# Shaping a nanobody around a tryptophan on an ArsR-type domain

A tryptophan sits near the N terminus of this target, an HTH arsR-type domain-containing protein from unclassified Bacillota. It shares a helix with a proline, a tyrosine and a phenylalanine, forming a hydrophobic patch flanked by acidic residues. All structures here are modelled, so every effect on binding is a prediction rather than a measurement.

Target sequence: MELEPWEYFAFRLLGNPARFQMLRALKQTPMTSREMAKNLELHLGAVSRDVSNMQDAGLLNIEFYNGCRRYSVNEQSLQILARHILDLCQESGET

Starting nanobody: QVQLVEYGGGSVQAGGYLRLSCVASGSSISIYGVGWYRQAPGKERELVASIFRNGFTHYADSVKGRFTISRDNAKNTVYLQMNSLKPEDTAVYYCAAFRFRNTLEYYWGQGTQVTVSS

Here is the predicted structure of the unmutated complex.
């Protein structure tokens, strides 16, 4: 069974330590790219690329506030990905 | 919003080649991820190949090594090169453009028939 394109992309992105730490930080509070770069001690250019890719894969939501783009975790997308993993655990006859 | 039209379908003998084009209008294809899907009679629509803005691609196992997806943002077009065609590849092929704007947005073409005879 093929996953959706964004699901394959999302799983690939989650396998990186810096991107996963960005998600953990965003679970605590929404942030701008600059705030994430500062808080995680990462280069802003790398954070900006990761954020763009994570947004394309459906992992982030965007809110515009005070003229700034703030990111938060798209929890619905994460739940969909987690369901796929749980489904693998149950394929051997758990229907 | 983006409108998509597929071109390049037709009939071909097994072992042959076709190249499909997905031509976008109304918006730039460069802001979307793009997928090629197919639907054979009596079957569900299935993903064949996809490409994201950063160049990440995915292929279904059944077409890997035979099909290649590519994009040409200057021509506002996404291609599917189909080599070593088999009768099992017979289907209506659809392109779809998608992006996340807090929700997933999909825009579909009307489809093009590909028929591969033995």
């Amino acid at each position: 069974m093929e996953l959706e394109p964004w699901e394959y992309f999302a799983f690939r992105l989650l396998g990186n330590p810096a991107r996963f730490q960005m998600l953990r930080a965003l679970k605590q509070t929404p942030m701008t790219s600059r705030e994430m770069a500062k808080n995680l001690e990462l280069h802003l250019g790398a954070v900006s690329r990761d954020v763009s890719n994570m947004q394309d894969a459906g992992l982030l939501n965007i809110e515009f506030y005070n003229g700034c783009r703030r990111y938060s975790v798209n929890e619905q997308s994460l739940q969909i990905l987690a369901r796929h993993i749980l489904d693998l655990c149950q394929e051997s006859g758990e229907t | 919003q983006v409108q998509l039209v597929e071109y390049g379908g037709g009939s071909v003998q097994a072992g042959g080649y076709l190249r499909l084009s997905c031509v976008a209008s109304g918006s730039s294809i460069s802001i979307y991820g793009v997928g090629w899907y197919r639907q054979a009679p009596g079957k569900e629509r299935e993903l064949v190949a996809s490409i994201f803005r950063n160049g990440f691609t995915h292929y279904a196992d059944s077409v890997k090594g035979r099909f290649t997806i590519s994009r040409d943002n200057a021509k506002n077009t996404v291609y599917l090169q189909m080599n070593s065609l088999k009768p099992e590849d017979t289907a209506v092929y659809y392109c779809a453009a998608f992006r996340f704007r807090n929700t997933l947005e999909y825009y579909w073409g009307q489809g093009t028939q590909v028929t591969v005879s033995s």

Numbering runs sequentially along each chain, without an antibody scheme. The nanobody's CDR2 meets target Pro5, Trp6, Tyr8 and Phe9, and its Arg53 forms a salt bridge with target Asp56. CDR3 reaches from target Glu4 to Ile62. Each variant carries one nanobody substitution and is compared with the baseline, the best design so far.

## p.Phe52Leu

The p.Phe52Leu variant ranks level with the starting design, which remains the baseline. In CDR2, Phe52 packs against target Pro5, Trp6, Phe9 and Asp56, while leucine keeps only Phe9. The lost contacts cost surprisingly little, suggesting the ring is dispensable.

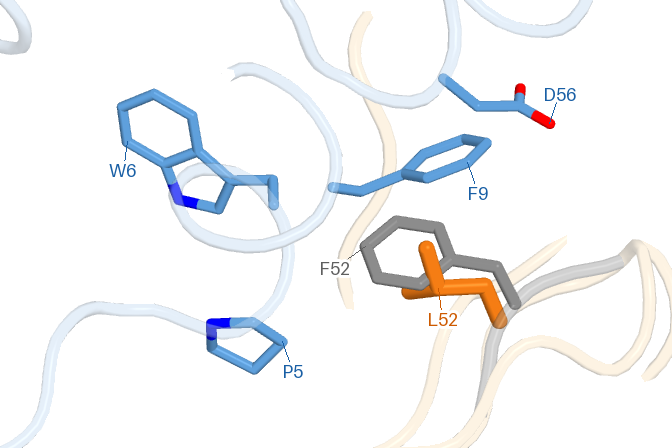
p.Phe52Leu beside target Pro5, Trp6, Phe9 and Asp56, with the old side chain gray, the new one orange and target residues blue. In every panel, a dashed line is a polar contact in that particular model; the text follows the consensus of the predictions, so the two can differ.

## p.Ser50Met

Next, p.Ser50Met scores below the baseline. Both side chains touch target Pro5 from CDR2, but with methionine the nanobody loses hydrogen bonds from His58 to target Glu2 and from Tyr106 to target Glu4. The extra bulk may nudge the surfaces apart.

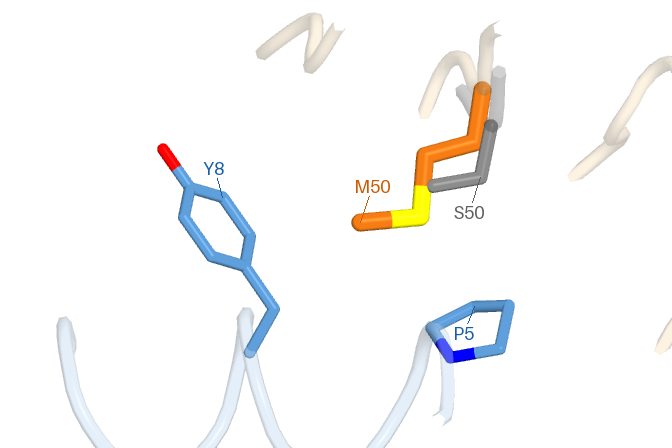
p.Ser50Met with target Pro5 and Tyr8.

## p.Phe52Gln

The substitution p.Phe52Gln is predicted to improve binding and becomes the baseline. Of the ring's contacts, glutamine keeps only target Phe9, but it adds a hydrogen bond to the backbone of target Pro5, which may explain the gain. Nanobody Leu104 also reaches target Trp6, although Arg53 loses its hydrogen bond to target Ser52.

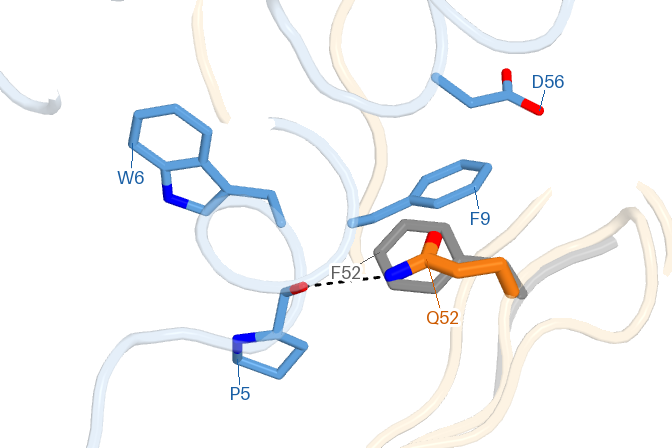
p.Phe52Gln among target Pro5, Trp6, Phe9 and Asp56.

## p.Phe98Val

With p.Phe98Val, the modelled interaction gets much weaker. In CDR3, Phe98 rests on target Pro5, whereas valine makes no consistent contact. Nanobody Gln52 loses its backbone hydrogen bond, and Phe100 leaves target Trp6 and Ala57, so the ring probably supports its neighbours too.

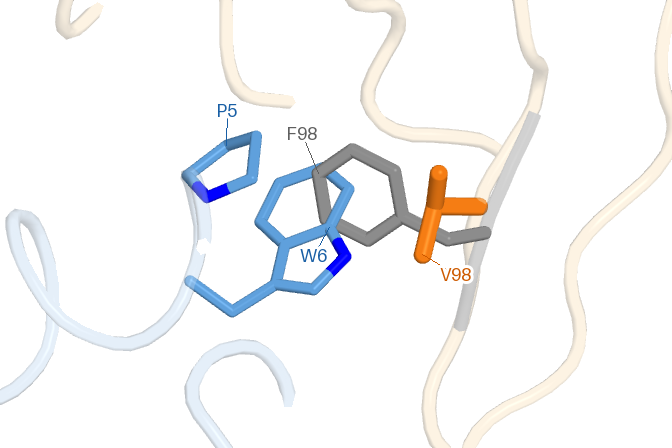
p.Phe98Val facing target Pro5 and Trp6.

## p.Leu104Asp

The p.Leu104Asp variant ranks far worse. Leucine lies against target Trp6 from CDR3, but aspartate yields no reliable model of the complex. Its contacts are unknown, though burying a charge beside a tryptophan is plausibly costly.

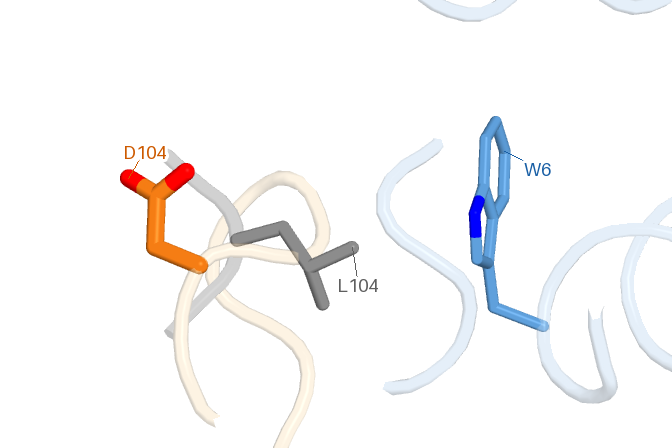
p.Leu104Asp near target Trp6.

## p.Phe100Tyr

Adding a hydroxyl through p.Phe100Tyr is predicted to impair binding. This CDR3 ring keeps target Trp6 and Gly58, loses Ala57 and gains a hydrogen bond to target Ser77. Nanobody Asn54 gains another to target Asn53. The new bonds may not compensate for the altered packing.

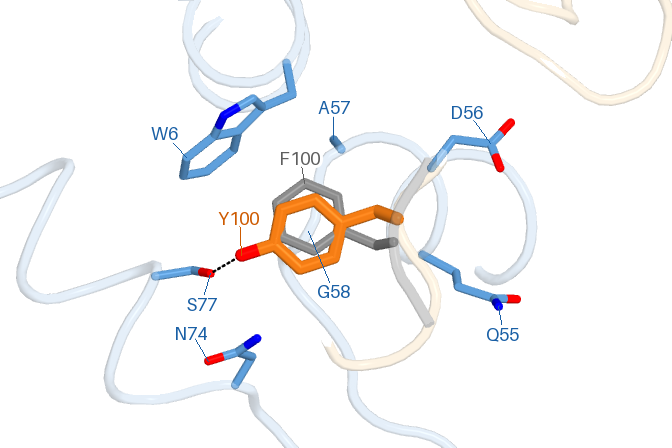
p.Phe100Tyr with target Trp6, Ala57, Gly58 and Ser77.

## p.Gln52Met

The p.Gln52Met variant scores above the baseline and replaces it. Methionine gives up the backbone hydrogen bond but packs against target Pro5, Trp6, Phe9 and Asp56. Nanobody Arg53 regains target Ser52, and Phe98 and Tyr106 now touch target Trp6. Since phenylalanine reached the same residues, methionine's advantage may be a flexible chain that lets its neighbours settle.

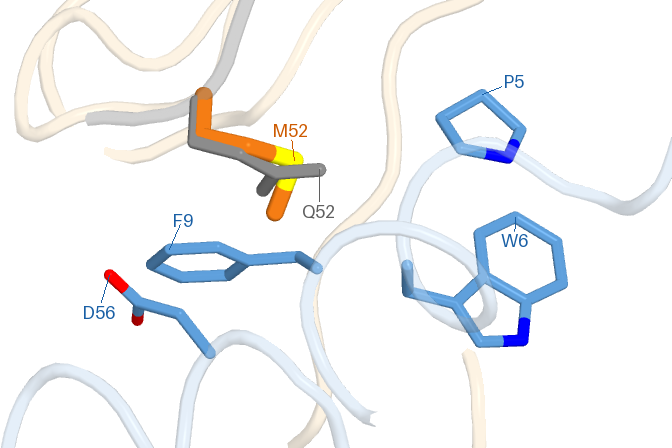
p.Gln52Met amid target Pro5, Trp6, Phe9 and Asp56.

## p.His58Val

Predicted binding holds steady with p.His58Val, so histidine stays. Valine preserves this CDR2 position's packing on target Tyr8 but loses the hydrogen bond to target Glu2, and nanobody Met52 slips off target Pro5. Neither lost contact seems essential.

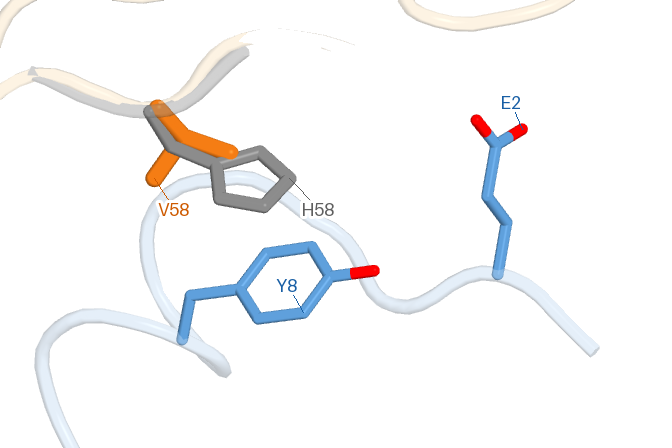
p.His58Val alongside target Glu2 and Tyr8.

## p.Leu104Trp

The p.Leu104Trp variant ties with the baseline and is set aside. Tryptophan keeps leucine's contact with target Trp6 and adds Ala57 and Gly58, while nanobody Phe100 loses target Trp6 and Ala57. The bigger side chain appears simply to take over its neighbour's surface.

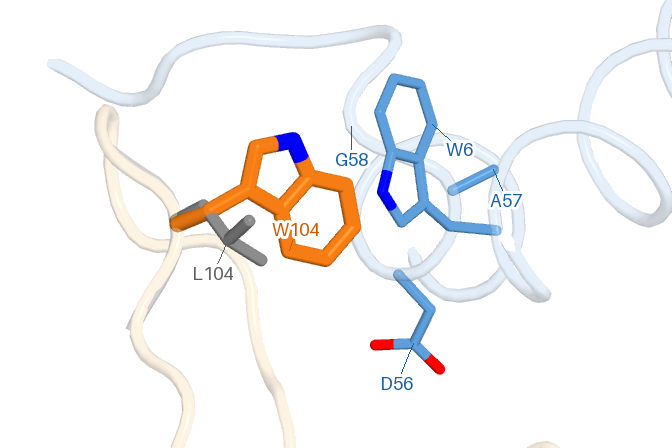
p.Leu104Trp with target Trp6, Ala57 and Gly58.

## p.Phe100Val

The substitution p.Phe100Val is predicted to be harmless, though not helpful enough to keep. Valine retains target Trp6, Ala57 and Gly58. Nanobody Arg101 gains contacts with target Ser52, Gln55 and Asp56, the last a salt bridge, while Met52 loses target Pro5. A smaller nonpolar side chain apparently suffices here.

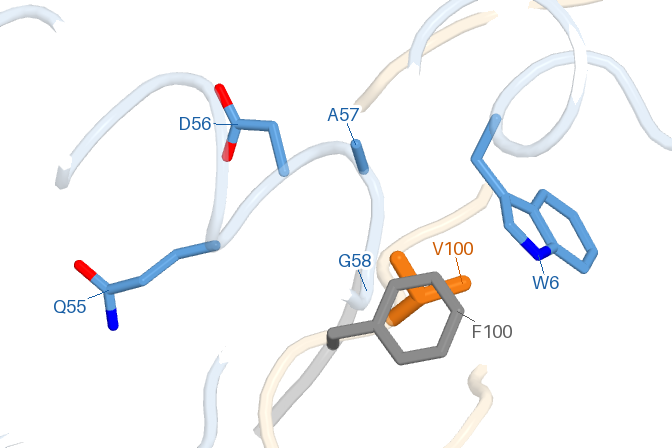
p.Phe100Val next to target Trp6, Gln55, Asp56, Ala57 and Gly58.

## p.Phe56Tyr

With p.Phe56Tyr, the ranking hardly moves and the baseline stands. In CDR2, Phe56 packs on target Tyr8, Phe9 and Arg12. Tyrosine keeps the last two, and its hydroxyl finds no hydrogen-bond partner on the target.

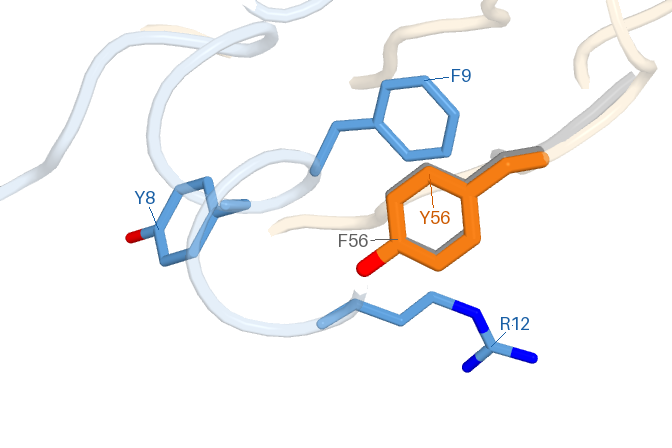
p.Phe56Tyr beside target Tyr8, Phe9 and Arg12.

## p.Tyr106Arg

The modelled interaction gets stronger with p.Tyr106Arg, which is carried forward. In CDR3, Tyr106 hydrogen-bonds to target Glu4 and touches Trp6. Arginine drops that packing but forms a salt bridge with Glu4. Pairing opposite charges at this acidic edge likely outweighs the lost ring contact.

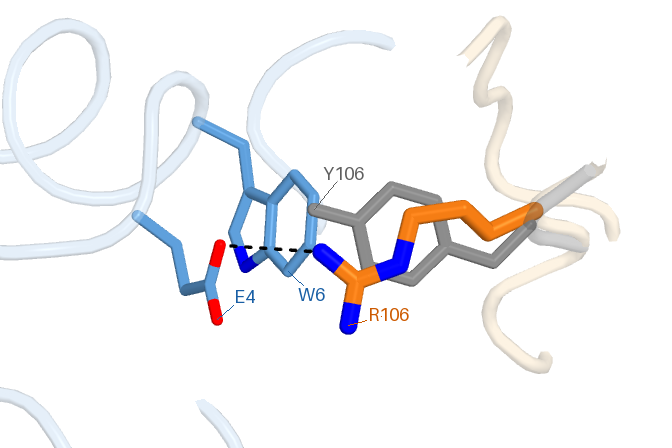
p.Tyr106Arg with target Glu4 and Trp6.

## p.Phe98Val

On the baseline carrying Met52 and Arg106, p.Phe98Val ranks worse. Phenylalanine here spans target Pro5 and Trp6, and valine holds only Trp6. The penalty is milder than before, but the side chain again seems too short to reach the proline.

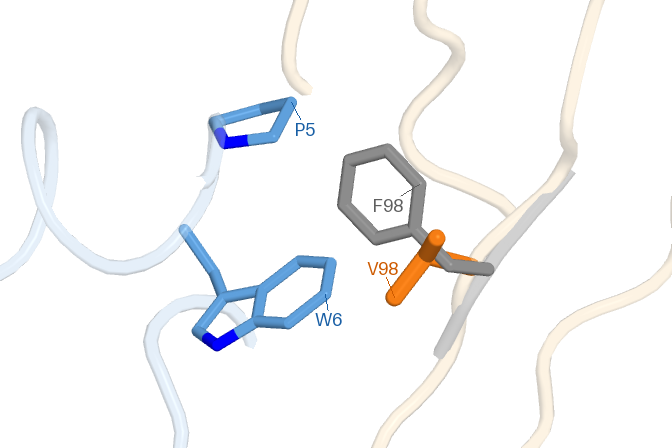
p.Phe98Val near target Pro5 and Trp6.

## p.Phe56Tyr

Repeated on this baseline, p.Phe56Tyr scores about the same and is not kept. Again it retains target Phe9 and Arg12 while losing Tyr8, suggesting that either ring serves.

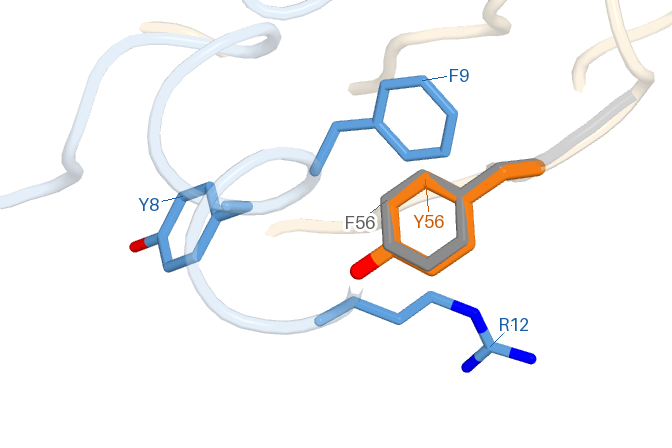
p.Phe56Tyr against target Tyr8, Phe9 and Arg12.

## p.Asn54Ser

The p.Asn54Ser substitution leaves predicted binding essentially unchanged, and asparagine remains. From CDR2, Asn54 packs against target Phe9 and Asn53, which the shorter serine only grazes. That packing probably contributes little.

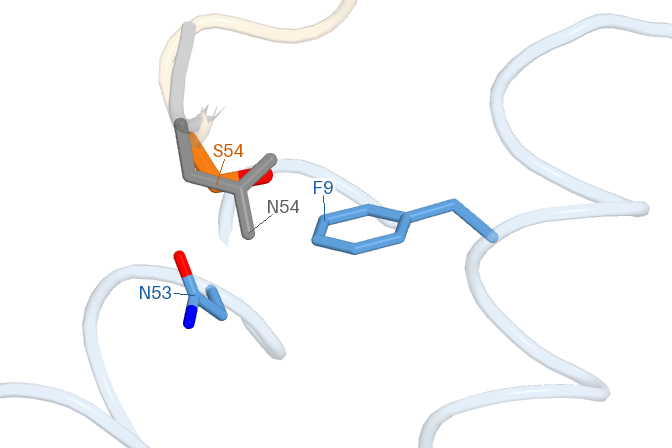
p.Asn54Ser with target Phe9 and Asn53.

## p.Met52Glu

The p.Met52Glu variant is predicted to be very harmful. Glutamate keeps target Phe9 but loses Pro5 and Asp56, while nanobody Arg106 picks up target Trp6. Similarly shaped glutamine did well here, so the likely problem is a negative charge among hydrophobic residues and close to target Asp56.

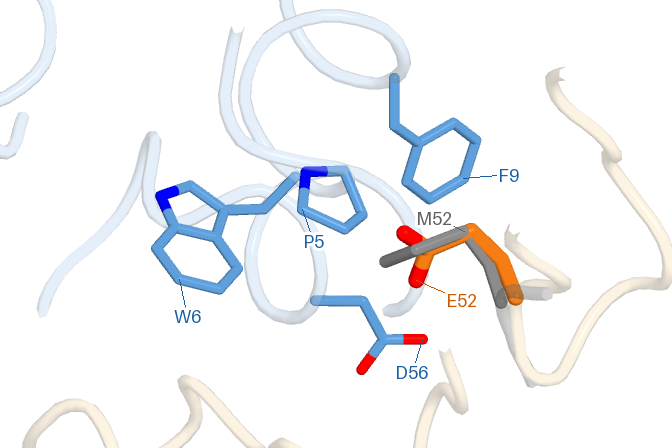
p.Met52Glu among target Pro5, Trp6, Phe9 and Asp56.

## p.Phe98Ser

With p.Phe98Ser, the design scores far below the baseline. Phenylalanine covers target Pro5 and Trp6, but the serine variant has no dependable binding pose. As with valine, losing the large hydrophobic surface is the probable cause.

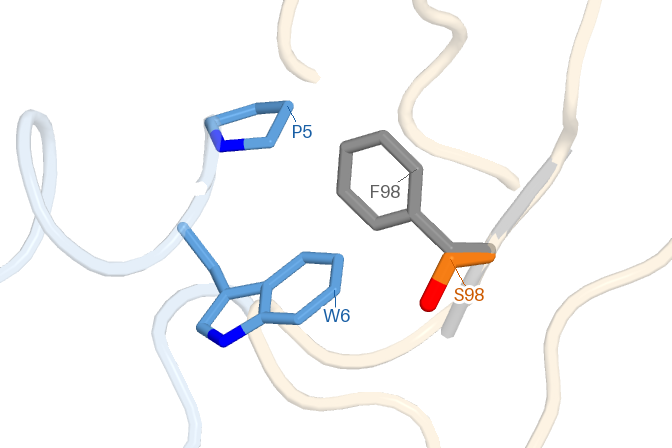
p.Phe98Ser, laid onto the earlier design's pose, with target Pro5 and Trp6.

## The resulting design

The best design carries p.Phe52Met, reached by way of glutamine, and p.Tyr106Arg. It ranks far better than the start, and its interface is modelled with confidence. Framework Tyr37 also hydrogen-bonds to target Glu4, alongside the Arg106 salt bridge.

Final nanobody: QVQLVEYGGGSVQAGGYLRLSCVASGSSISIYGVGWYRQAPGKERELVASIMRNGFTHYADSVKGRFTISRDNAKNTVYLQMNSLKPEDTAVYYCAAFRFRNTLERYWGQGTQVTVSS

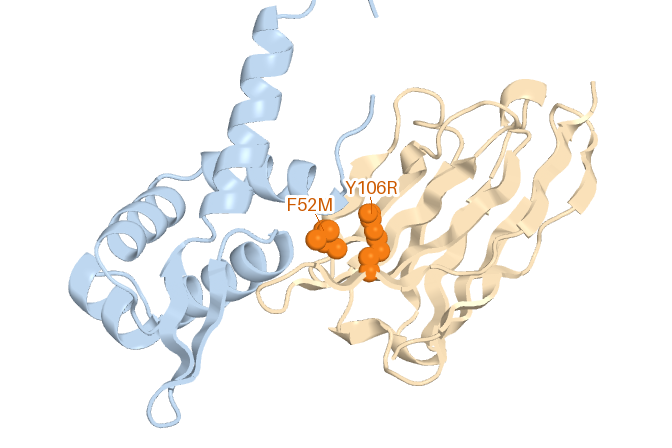
The final complex, with the target pale blue, the nanobody pale orange and side chains that differ from the start as orange spheres.

## What this target wants from a binder

The predictions favor a hydrophobic cover over target Pro5, Trp6 and Phe9. On the nanobody, that means a large ring at 98, a flexible uncharged side chain at 52, preferably methionine, and a nonpolar residue at 104. Position 100 accepts phenylalanine or valine, and position 50 does better with serine than with bulkier methionine.

At the acidic edge, they favor arginine at 106 opposite target Glu4. Nanobody Arg53 pairs with target Asp56, although it was never substituted. Positions 54, 56 and 58 tolerate the changes tried.

The modelled results argue most strongly against acidic side chains at 52 or 104 and small ones at 98. They also disfavor tyrosine at 100, despite its added hydrogen bonds.